Interviewer: The target is the bacterial ribosome-associated translation inhibitor RaiA: MMTHAITGKNIDLGPTFHQYIETELIKLKEKYHLKDIDAHVIFEKAPHHKFHMHIIFPINKTHILKAHSEHSEAYQSAHDAFTQMGRNIQRYKRRLHDHHKHHDNHKFPRKDQTLSA

The starting nanobody is: EVQLLESGGGLVQPGGSLRLSCAASGRSSSSASLGWFRQAPGKGREFVATISPTGSWTYYGDSVKGRFTISRDNSKNTAYLQMNSLRAEDTAVYYCAARIVTPPGPGPPIPKYYWGQGTQVTVSS

Designer: The structures and binding effects here, however plausible, are computed rather than measured.

Interviewer: The first trial is R99->K/P104->R in the binder's CDR3, numbering sequentially along the chain. R99 hydrogen-bonds to the target's T16 and, through backbone, Q19, while P104 has no lasting contact. Is predicted binding weaker or stronger?

Designer: Stronger, and this becomes the baseline. K99 keeps those bonds and packs against T16, while R104 stays free. The binder's Y59 gains contacts with the target's L13 and G14, and its P103 with T23. Lysine may fit the helix more snugly, but neither edit is isolated.

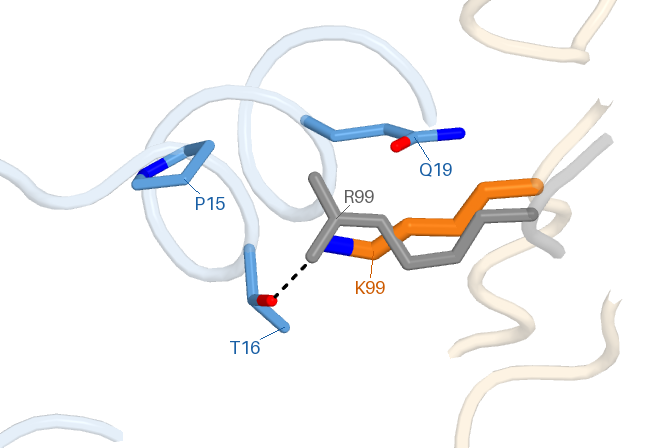
R99->K beside the target's P15, T16 and Q19, with the old side chain gray, the new one orange and target residues blue. Only one of the repeated predictions is pictured each time, with dashes for its possible hydrogen bonds; the text goes by what most predictions agree on, which may be fewer bonds.

Interviewer: In CDR2, P53 rests on the target's Q19, and in CDR3, P103 covers its Y20, T23, E24 and K27. What is the expected outcome of P53->F/P103->A?

Designer: Probably diminished binding. F53 extends to the target's E22, T23 and I26, but A103 retains only Y20, and the binder's T54 and S56 lose hydrogen bonds. The ring may displace its neighbours, or alanine may cover too little helix.

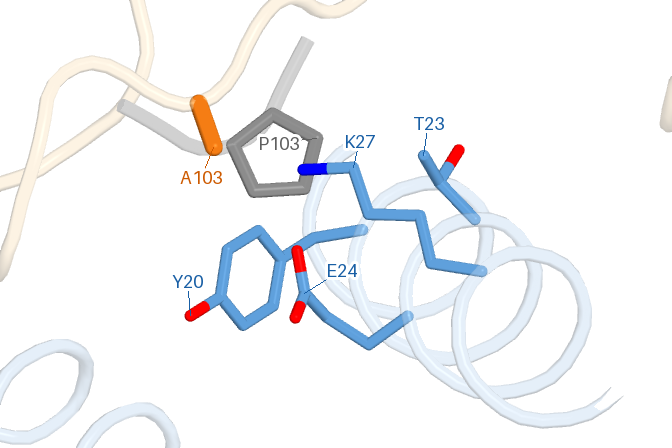
P103->A with the target's Y20, T23, E24 and K27.

Interviewer: Take P53->G/Y59->G, both in CDR2. Besides the ring against the target's Q19, this removes a tyrosine that bonds to its L13 backbone and lies on G14 and P15. Would the modelled grip be firmer?

Designer: No, far less firm, with no reliable placement of the binder. Glycines offer little packing surface and may leave the loop too flexible.

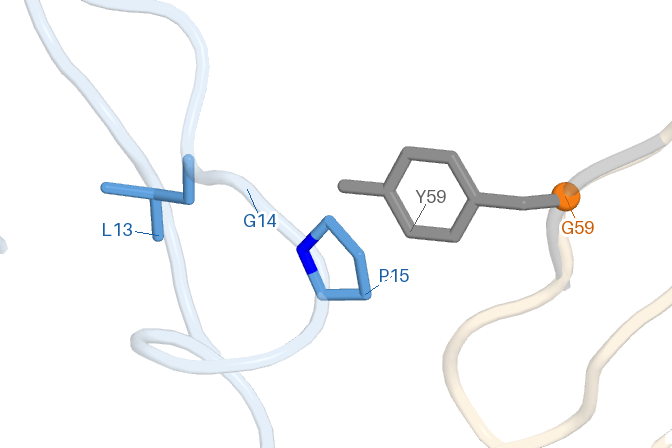
Y59->G, overlaid on the baseline pose, near the target's L13, G14 and P15.

Interviewer: S56->A/Y59->L replaces that tyrosine and a CDR2 serine that hydrogen-bonds to the target's H4 and E22. Does it make a better predicted binder?

Designer: No, it's about the same, so the baseline stays. A56 only grazes those residues and L59 has no steady partner. The binder's S30 gains a bond to the target's E30, and its T54 meets M2. Either these compensate or the lost contacts matter little.

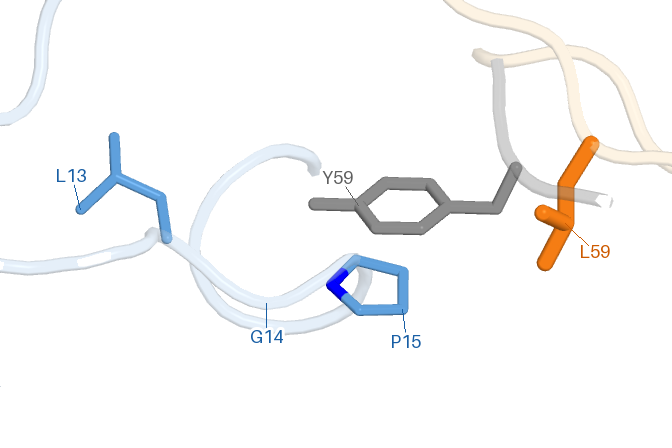
Y59->L with the target's L13, G14 and P15.

Interviewer: Y59->L/G105->T pairs the same tyrosine edit with one at a CDR3 glycine that brushes the target's Y20 and H79. Weaker or stronger in the prediction?

Designer: Neither. L59 again sits idle. T105 packs against the target's H79, but the binder's P106 loses that contact and its backbone bond with Q76, and S56 loses its bond to H4. It looks like an even trade, and the tyrosine again seems replaceable.

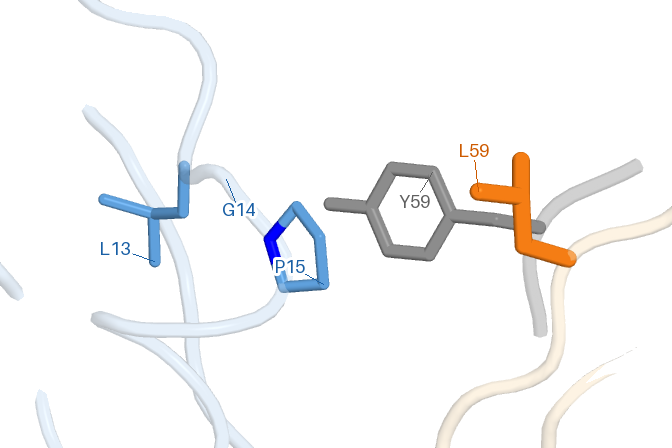
Y59->L beside the target's L13, G14 and P15.

Interviewer: V101 in CDR3 packs against the target's Q19 and Y20, with a backbone bond to T23. What is expected of V101->S?

Designer: Probably much diminished binding, and the pose becomes uncertain. This edit stands alone, so the valine matters. Small, polar serine presumably cannot replace its branched, nonpolar surface against the helix.

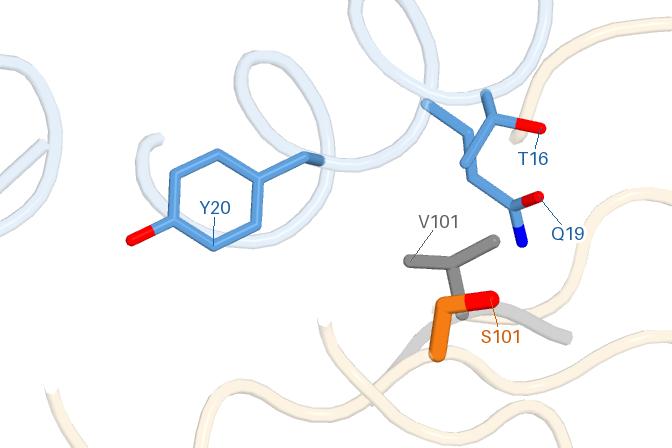
V101->S with the target's T16, Q19 and Y20.

Interviewer: P53->L/P108->G replaces the proline on the target's Q19 and a CDR3 proline on its Y75. Would the modelled hold be firmer?

Designer: No, less firm. L53 packs against the target's E22 and I26 and makes a backbone bond to E22, but G108 hardly reaches Y75. The binder's S31, T54 and S56 also lose hydrogen bonds. A loosened CDR3 could be responsible, as could a shifted CDR2.

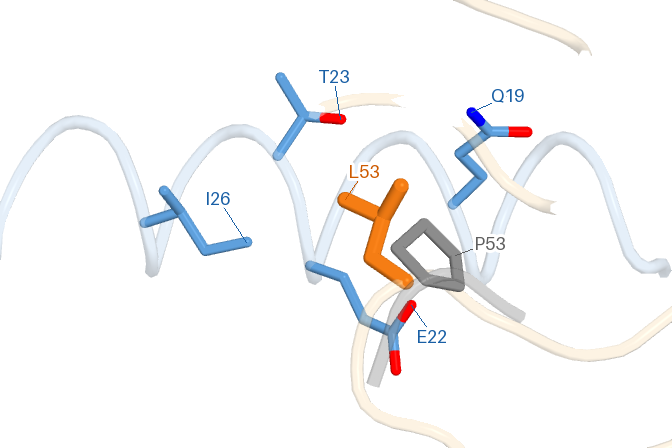
P53->L with the target's Q19, E22, T23 and I26.

Interviewer: Both P53 and V101 lean on the target's Q19, the valine also on Y20. Does P53->D/V101->L improve the predicted binder?

Designer: No, it makes a far worse one, without a dependable pose. Aspartate would bring negative charge near the target's E22, and leucine may be the wrong shape for valine's place. Either could be enough.

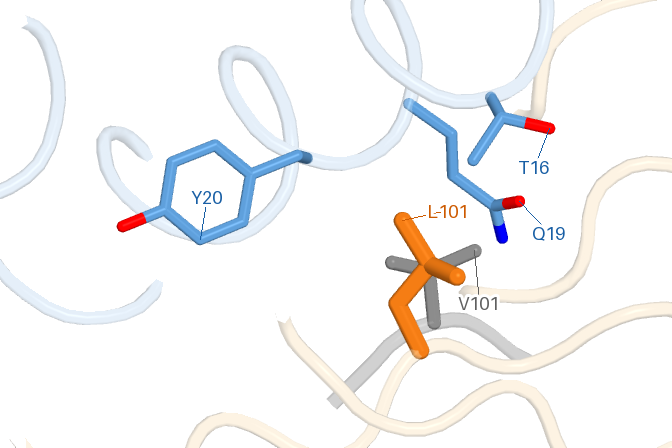
V101->L with the target's T16, Q19 and Y20.

Interviewer: S29 in CDR1 has no regular partner, while K99 holds the target's T16 and Q19. With S29->A/K99->G, is computed binding weaker or stronger?

Designer: Much weaker, and no convincing complex forms. I suspect K99->G, since glycine has no side chain to reach T16, though the edits come together.

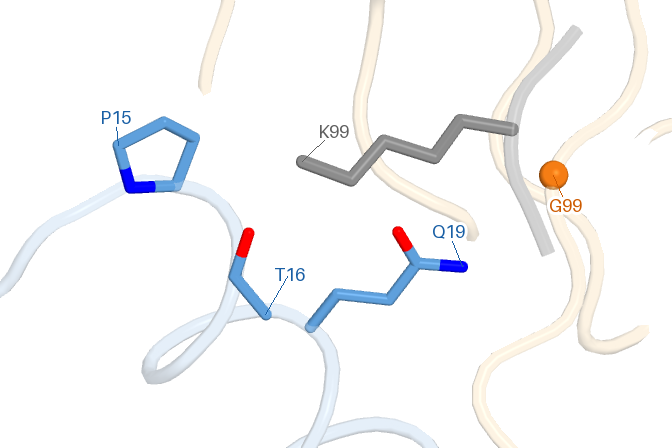
K99->G with the target's P15, T16 and Q19.

Interviewer: S33 in CDR1 hydrogen-bonds to the target's Q19, which P53 also touches. What outcome is expected from S33->L/P53->Y?

Designer: Probably a large loss of binding, with the docking left in doubt. Leucine lacks serine's hydroxyl, and the two larger side chains may crowd Q19.

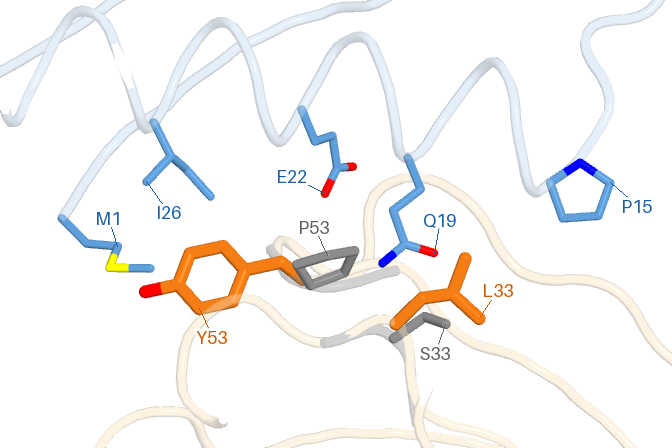
S33->L/P53->Y, overlaid on the baseline pose, with the target's P15, Q19, E22 and I26.

Interviewer: P53->Q/S56->R alters the contact with the target's Q19 and the serine bonded to its H4 and E22. Would the binder be predicted to hold on more firmly?

Designer: No, far less firmly, and it finds no trustworthy position. Arginine could in principle pair with E22, but it may be too long here, or polar glutamine may suit position 53 poorly.

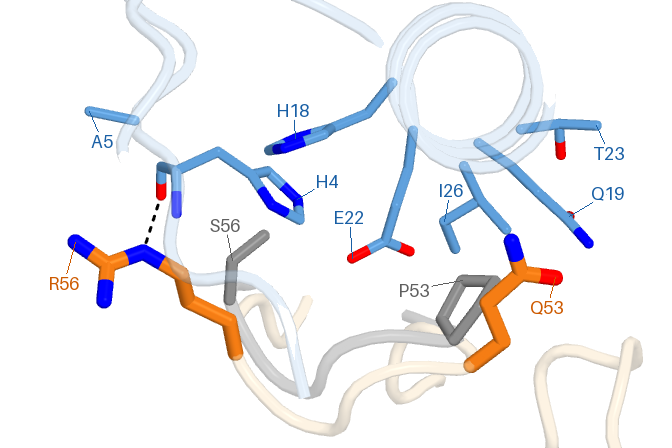
P53->Q/S56->R with the target's H4, H18, Q19, E22 and I26.

Interviewer: K99->V/P103->S changes the lysine on the target's T16 and the proline spanning its Y20 to K27. Is that a better binder in the model?

Designer: No, a much worse one, with an unresolved pose. Valine's side chain cannot hydrogen-bond to T16, and serine lacks proline's rigid packing surface. Both losses may contribute.

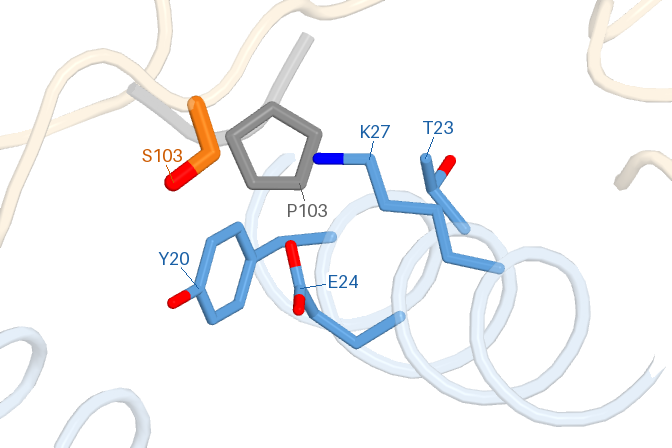
P103->S with the target's Y20, T23, E24 and K27.

Interviewer: A32 in CDR1 just skims the target's Q19, and P111 in CDR3 its T16. Weaker or stronger predicted binding with A32->E/P111->I?

Designer: Much stronger, and this is the new baseline. Yet both new residues still only skim those partners, while the binder's Y59 loses its bond to the target's L13 and P103 loses K27. The contacts don't explain the gain. Loop shape might, but neither edit can claim it alone.

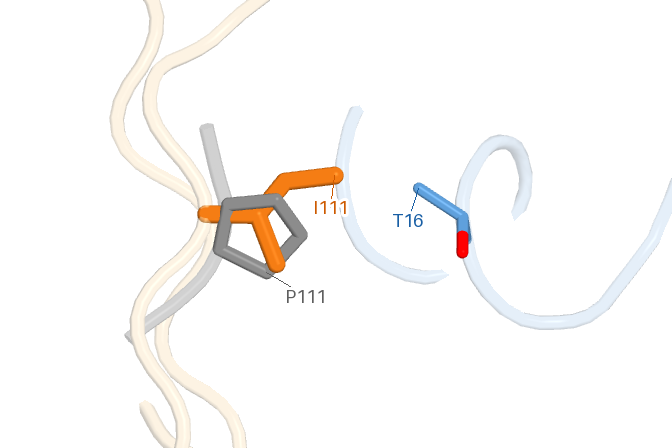
P111->I beside the target's T16.

Interviewer: W57 in CDR2 lies against the target's P15 and H18, and P103 against its Y20, T23 and E24. What is expected of W57->I/P103->L?

Designer: Probably sharply diminished binding, with no credible pose. Both replacements are nonpolar, which suggests that shape counts: tryptophan's broad face, proline's tight bend, or both.

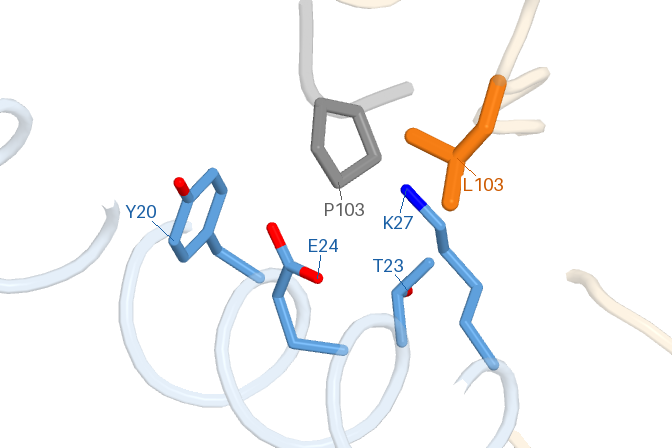
P103->L, overlaid on the baseline pose, with the target's Y20, T23, E24 and K27.

Interviewer: Suppose P53->I alone replaces the proline on the target's Q19. Would the computed hold be firmer?

Designer: Yes, firmer, and it joins the baseline. I53 keeps Q19, adds packing on the target's E22 and I26, and makes a backbone bond to E22. The binder's W57 gains I6 and Y59 bonds to H18, though T54 and S56 each give up a contact with E22.

Isoleucine seems to fill this spot on the helix well. Leucine and phenylalanine also reach I26 in designs that fare worse, so either its particular branching matters or their accompanying edits are to blame.

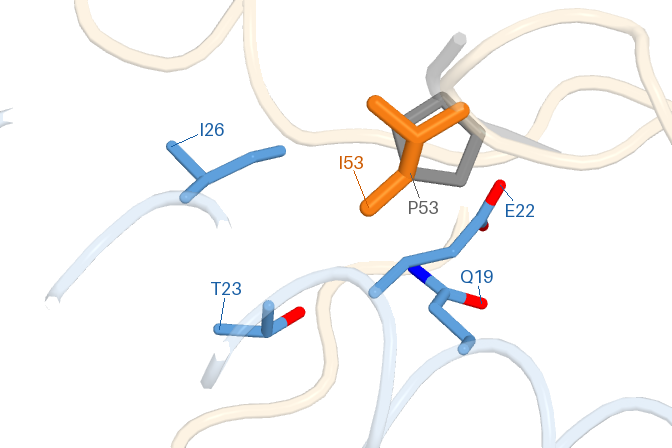
P53->I with the target's Q19, E22, T23 and I26.

Interviewer: Y59 now packs against the target's G14, P15 and H18 and hydrogen-bonds to H18. Does Y59->R make a better predicted binder?

Designer: No, it's much the same, and tyrosine stays. R59 forms a salt bridge with the target's D12 instead, and the binder's W57 swaps I6 for P15. As with leucine, this position appears tolerant.

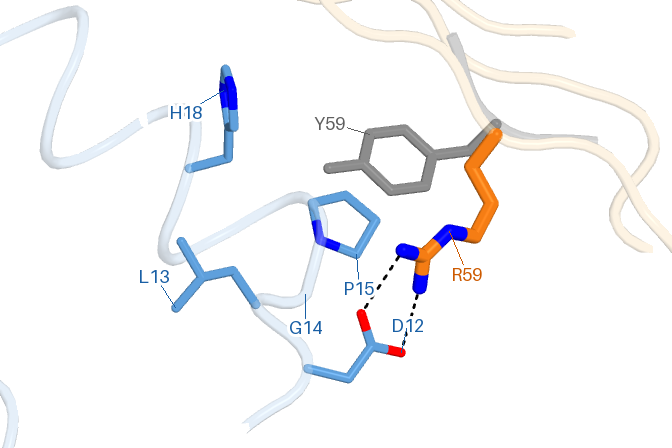
Y59->R with the target's D12, L13, G14, P15 and H18.

Interviewer: S52 in CDR2 hydrogen-bonds to the target's E22, and P109 in CDR3 nestles against its Y20 and Y75. With S52->K/P109->N, is modelled binding weaker or stronger?

Designer: Far weaker, and the binder has no clear seat. Lysine may not fit where serine does, despite complementing E22's charge, and asparagine gives up proline's packing on aromatic rings.

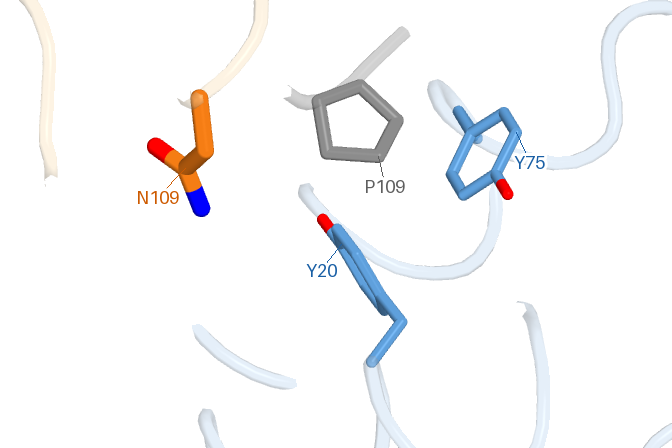
P109->N, overlaid on the baseline pose, with the target's Y20 and Y75.

Interviewer: Which design is best overall?

Designer: The one carrying A32->E/P53->I/R99->K/P104->R/P111->I. It has a confidently modelled interface and is predicted to bind far better than the start: EVQLLESGGGLVQPGGSLRLSCAASGRSSSSESLGWFRQAPGKGREFVATISITGSWTYYGDSVKGRFTISRDNSKNTAYLQMNSLRAEDTAVYYCAAKIVTPRGPGPPIIKYYWGQGTQVTVSS

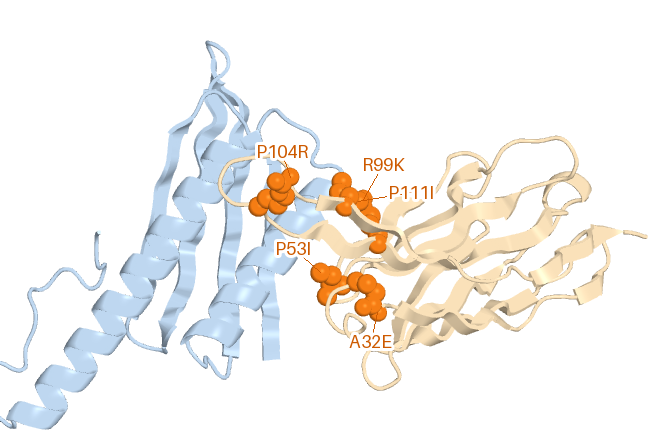
The final complex, with the target pale blue, the binder pale orange and side chains that differ from the start as orange spheres.

Interviewer: What does this target want from a binder?

Designer: The predictions favor close cover of the target's helix from P15 to K27. The clearest evidence is for branched, nonpolar binder residues: valine at 101 against Q19 and Y20, and isoleucine at 53 reaching I26.

Around them, the favored design uses small hydroxyl side chains, S33 for the target's Q19 and S52 and T54 for its E22. K99 bonds to T16, and W57 spreads over H4, I6 and H18. The binder's P103 covers the main helix, while P106 and P109 reach the target's Y75, Q76 and H79. E32 and I111 are worth keeping together, and I111 ends up packed against T16. Position 59 is more forgiving.

The predictions argue against serine at 101. Less certainly, since the evidence comes from paired edits, they discourage stripping side chains to glycine, replacing the contacting CDR3 prolines, and putting bulky or charged residues at the serines facing the target's Q19 and E22.